The target is the bacterial cytotoxic translational repressor of a toxin-antitoxin stability system.

Target sequence: MTREFVILPEFEKSWNKMGLTAENLRELEIYLCLHPENGDVVPGTGGLRKLRWSAQGKGKRGGARVIYVDFAYYEKIYLLGVYPKSVKINLSETEKAEIKRLIKILEQELKNK

Starting antibody Fv, numbered sequentially along each chain (H: heavy, L: light, target residues unprefixed): VH: QVQLQESGPGLVKPSETLSLTCTVSGFLAVIATVHWVRQAPGKGLEWLGVIRPFRPPGYNTPFTSRLTISVDTSKNQFSLKLSSVTAADTAVYYCAREYYSGLDHWGQGTLVTVSS VL: EIVLTQSPDFQSVTPKEKVTITCRASQSVRNYLHWYQQKPDQSPKLLIKHISSLMSGIPSRFSGSGSGTDFTLTINSLEAEDAATYYCQQDYSDLSTFGQGTKLEIK

Every structure and change in binding here comes from a prediction model, and none was measured in the lab.

## H:Pro53Leu

We begin in CDR-H2 with H:Pro53Leu, and computed binding goes up. The proline rests against target Leu8, whereas the leucine finds no steady partner. But the pose shifts: H:Ile31 reaches Leu102, and H:Phe54 trades Leu102 for Leu48 and Ile67. Removing the rigid proline may let the loop settle differently. This variant becomes the current lead.

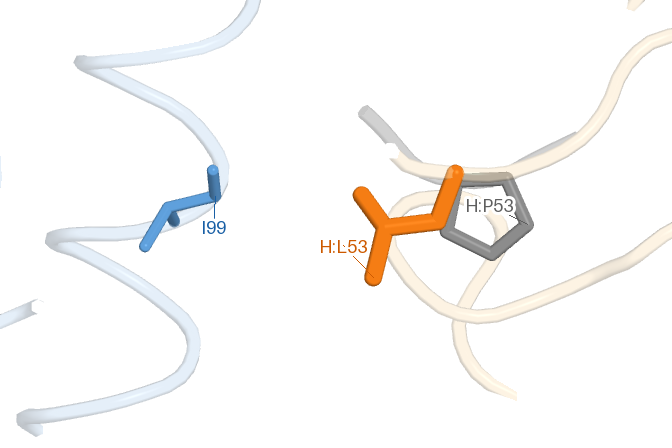
H:Pro53Leu near target Ile99, with the old binder laid onto the new pose, the old side chain gray, the new one orange and the target blue. Here and below, any dashes link polar atoms that lie close in one sampled model; the text counts only contacts that most of the models share.

## H:Phe54Tyr

Next door, H:Phe54Tyr scores far below the current lead. The phenylalanine sits among target Leu48, Ile67, Leu80, Ile89, Leu91 and Ile99. With tyrosine, the model cannot place the antibody reliably, so we have no new contacts to read. A plausible explanation is that this greasy pocket tolerates neither the hydroxyl's polarity nor its bulk.

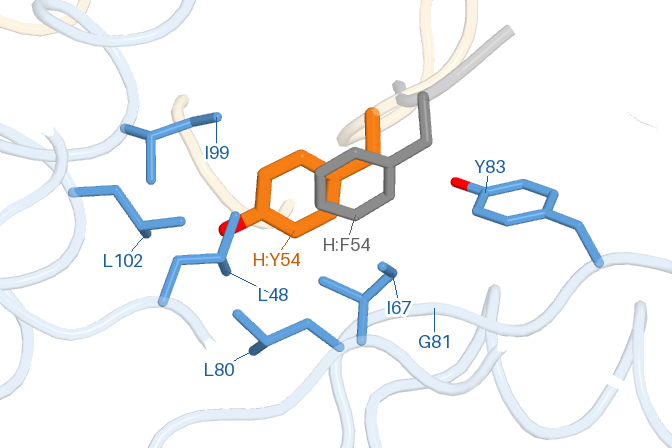
H:Phe54Tyr among target residues including Leu48, Ile67, Leu80 and Ile99.

## H:Thr33Lys

In CDR-H1, H:Thr33Lys is inferior by the score. A hydrogen bond to target Glu10 becomes a salt bridge, which sounds attractive. Notice, though, that H:Arg52 loses its own bridge to Glu10, and the lysine lies near positively charged Lys13. The new pairing seems merely to displace an existing one.

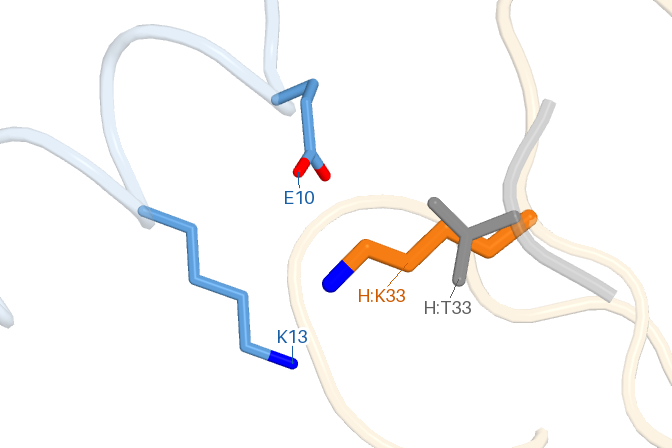
H:Thr33Lys with target Glu10 and Lys13.

## H:Ser101Thr

Now to CDR-H3, where H:Ser101Thr leaves computed binding about the same. Both side chains only graze target Lys13, so the extra methyl apparently matters little. Framework H:Thr73 gains a hydrogen bond to target Arg101, but the current lead stands.

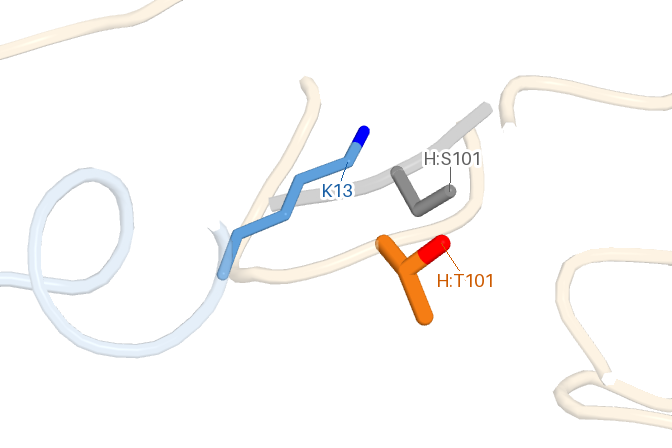
H:Ser101Thr beside target Lys13.

## L:Tyr92Arg

With L:Tyr92Arg in CDR-L3, computed binding goes down. The backbone hydrogen bond to target Lys17 survives, so we look at the neighbours. L:Arg30 and L:Tyr32 lose their hydrogen bonds to Asn16, and L:Tyr32 comes away from Lys13. Those losses may outweigh a new bond from H:Tyr100 to Asn16.

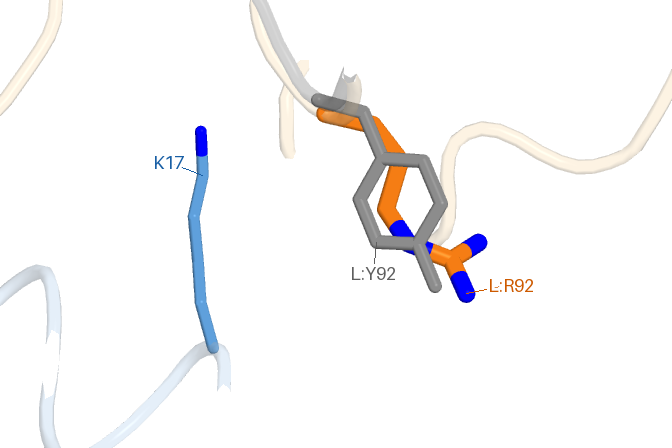
L:Tyr92Arg beside target Lys17.

## L:Ser93Asp

One residue along, L:Ser93Asp scores roughly level with the current lead and is not kept. The serine brushes target Lys17, and you might expect aspartate to form a salt bridge there. It makes no lasting contact at all. Elsewhere, one hydrogen bond appears at target Arg101 and another disappears at Asn16.

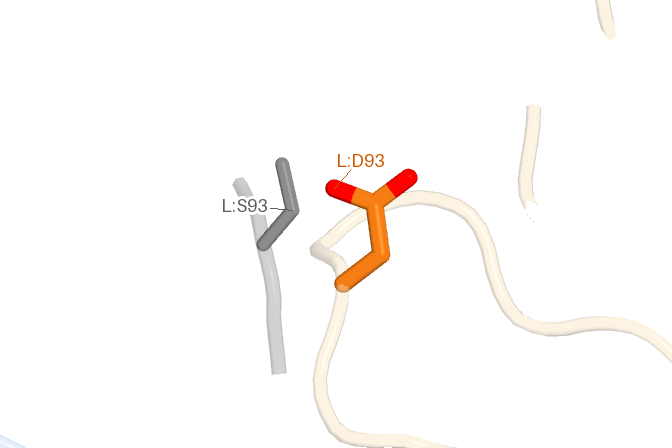
L:Ser93Asp, with no target residue close enough to draw.

## H:Glu98Asp

Back in CDR-H3, H:Glu98Asp scores below the current lead. Either acid bridges to target Lys13, and the shorter one even avoids the like charge of Glu10, so the local contacts do not explain the drop. The cost may lie farther away, where L:Arg30 loses its hydrogen bond to Asn16, and H:Thr73 its bond to the target's own Glu98.

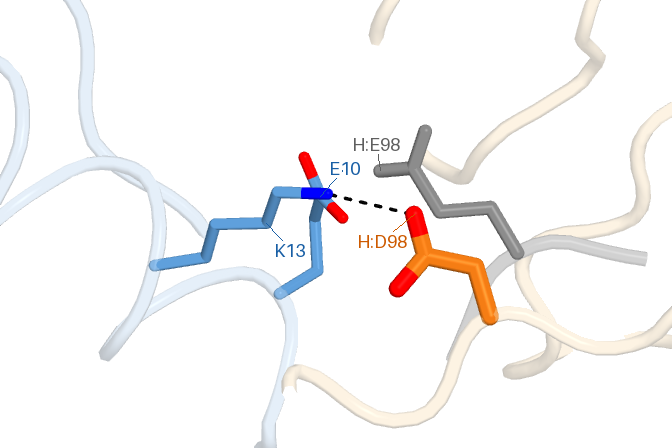
H:Glu98Asp with target Glu10 and Lys13.

## H:Phe54Leu

H:Phe54Leu, in CDR-H2, is superior by the score. Leucine touches less of the pocket than phenylalanine, retaining target Ile67, Leu80 and Ile99. Meanwhile H:Leu53 now reaches Leu80, and H:Leu28 meets Glu109. Set beside the tyrosine result, this suggests that a compact, nonpolar side chain fits the pocket while letting its neighbours approach. The current lead now carries both H:Leu53 and H:Leu54.

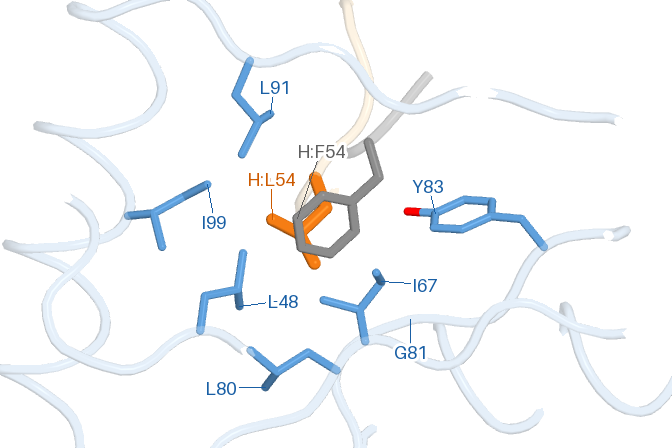
H:Phe54Leu among target residues including Ile67, Leu80 and Ile99.

## L:Tyr32Glu

Over in CDR-L1, L:Tyr32Glu sends computed binding sharply down. The tyrosine lies against target Lys13 and Lys17 and hydrogen-bonds to Asn16, while glutamate hardly reaches Lys13. Why would an acid fail beside two lysines? Lysine has a long hydrocarbon stem, and a broad ring probably covers those stems in a way glutamate cannot.

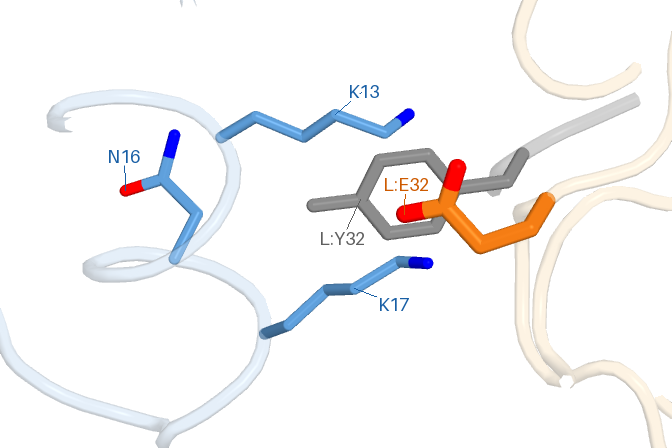
L:Tyr32Glu with target Lys13, Asn16 and Lys17.

## H:Val30Gly

H:Val30Gly, in CDR-H1, scores above the current lead. Valine presses on Leu102 and Ile105 in a target helix, and glycine only skims Leu102. Some other contacts go too, including H:Leu28 with Glu109, while L:Asp94 gains a salt bridge to Lys17. The contacts alone do not clearly explain the gain, though a more flexible loop may help the antibody seat itself. We carry this mutation forward with the two leucines.

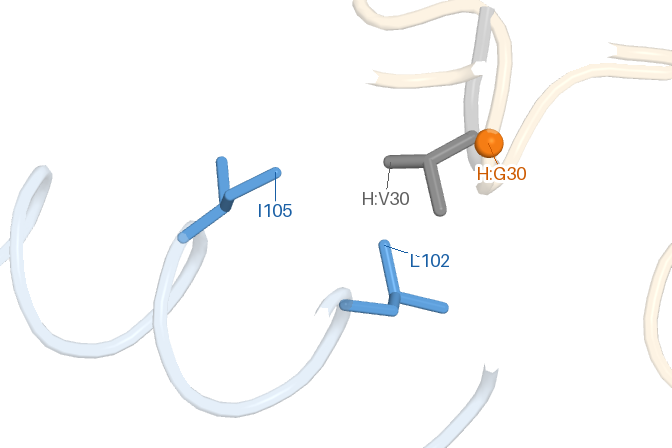
H:Val30Gly with target Leu102 and Ile105.

## H:Ser101Glu

The CDR-H3 variant H:Ser101Glu is inferior by the score. Glutamate makes fuller contact with target Lys13 than serine does, but forms no salt bridge. At the same time, H:Tyr100 and L:Tyr32 both lose their hold on that lysine. The longer side chain may be crowding out more useful partners.

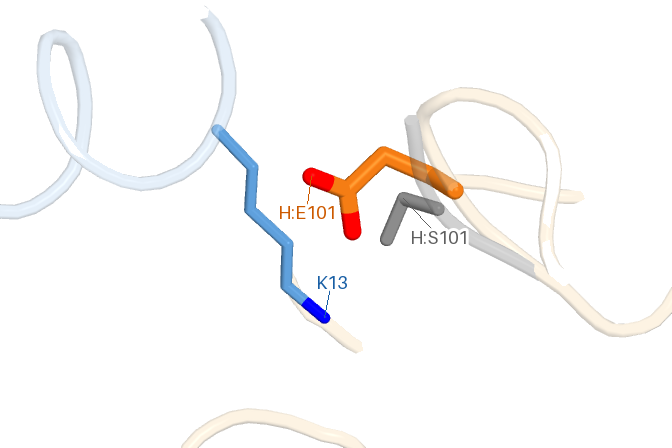
H:Ser101Glu beside target Lys13.

## H:Arg55Ser

With H:Arg55Ser in CDR-H2, computed binding goes down. Arginine supplies a salt bridge to target Glu10 and a hydrogen bond to Ser14. Serine, short and neutral, manages only a glancing contact with Tyr83, and the bridge from L:Asp94 to Lys17 also goes. Reach and positive charge both seem useful here.

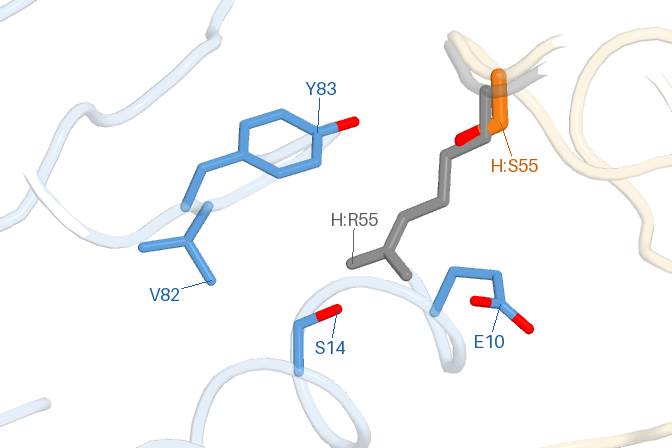
H:Arg55Ser with target Glu10, Ser14, Val82 and Tyr83.

## L:Tyr32Gln

Returning to CDR-L1, L:Tyr32Gln scores far below the current lead. Glutamine keeps none of the tyrosine's contacts with target Lys13, Asn16 or Lys17, and L:Arg30 and L:Asp91 lose hydrogen bonds as well. Since the neutral amide and the acid both fare badly, the missing ring is a likelier cause than charge.

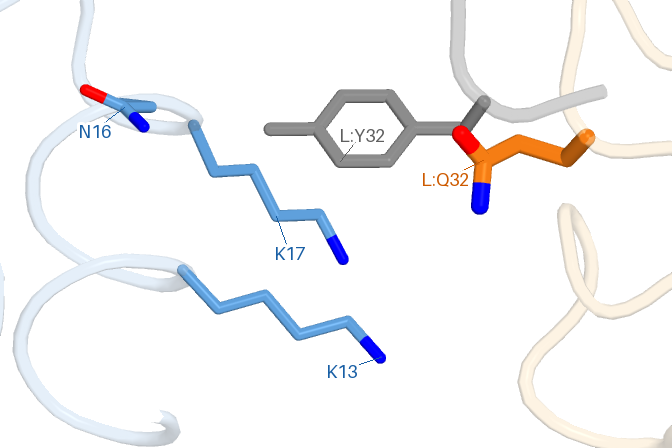
L:Tyr32Gln with target Lys13, Asn16 and Lys17.

## H:Tyr100Leu

H:Tyr100Leu, in CDR-H3, is inferior by the score. Tyrosine lies across target Glu12 and Lys13, whereas leucine sits against Pro9 and Glu12. The light chain also loses hydrogen bonds to Asn16 and the contact between L:Tyr32 and Lys13. The ring may help hold both chains against this helix.

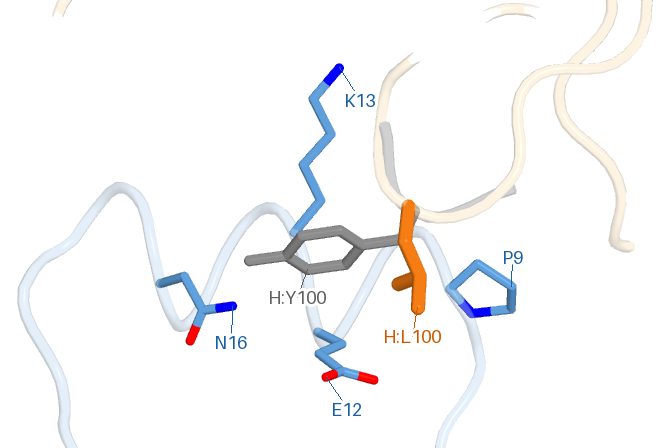
H:Tyr100Leu with target Pro9, Glu12, Lys13 and Asn16.

## H:Arg52Tyr

With H:Arg52Tyr in CDR-H2, computed binding goes down steeply. Tyrosine still touches target Glu10 but cannot replace the arginine's salt bridge. Along the loop, H:Leu53 leaves Leu80 and H:Arg55 loses its bond to Ser14. The bridge appears to anchor this loop, despite putting a positive charge near Lys13.

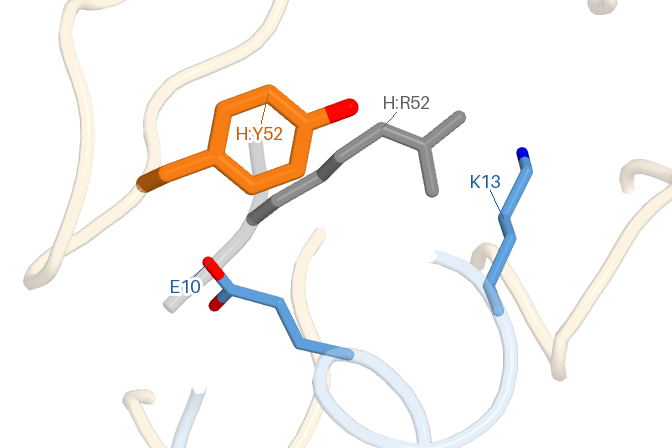
H:Arg52Tyr with target Glu10 and Lys13.

## The design and its interface

The best variant overall combines H:Val30Gly, H:Pro53Leu and H:Phe54Leu. It scores far above the start, and its interface is predicted with confidence.

Its sequence: VH: QVQLQESGPGLVKPSETLSLTCTVSGFLAGIATVHWVRQAPGKGLEWLGVIRLLRPPGYNTPFTSRLTISVDTSKNQFSLKLSSVTAADTAVYYCAREYYSGLDHWGQGTLVTVSS VL: EIVLTQSPDFQSVTPKEKVTITCRASQSVRNYLHWYQQKPDQSPKLLIKHISSLMSGIPSRFSGSGSGTDFTLTINSLEAEDAATYYCQQDYSDLSTFGQGTKLEIK

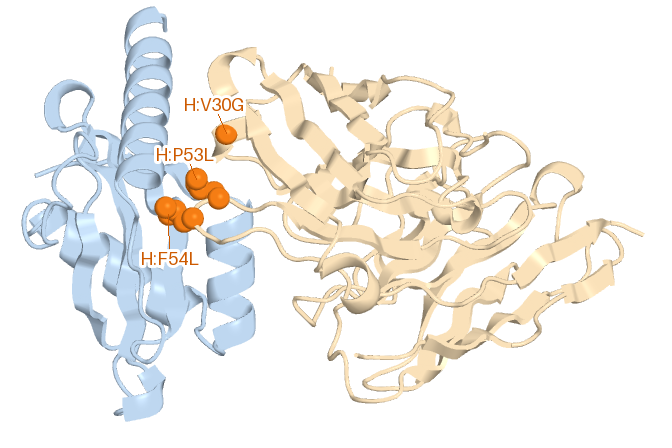
The whole final complex, with the target pale blue, the binder pale orange and the side chains that differ from the start as orange spheres.

So what does this target want? On its hydrophobic surface, the predictions favor compact nonpolar side chains: H:Leu54 against Ile67, Leu80 and Ile99, with H:Leu53 alongside. They prefer glycine to valine at H:30, with H:Leu28 and H:Ile31 covering the helix around Leu102.

On the charged helix, they favor long, positive H:Arg52 and H:Arg55 for Glu10, and glutamate over aspartate at H:98 for Lys13. L:Asp91 and L:Asp94 add modelled bridges to Lys13 and Lys17. Aromatic rings are preferred at H:Tyr100 and especially L:Tyr32.

The predictions argue against tyrosine at H:54, against replacing those arginines or rings, and against arginine at L:92. They also disfavor lysine at H:33 and glutamate at H:101, where an added charge seems to compete for a target residue that already has partners.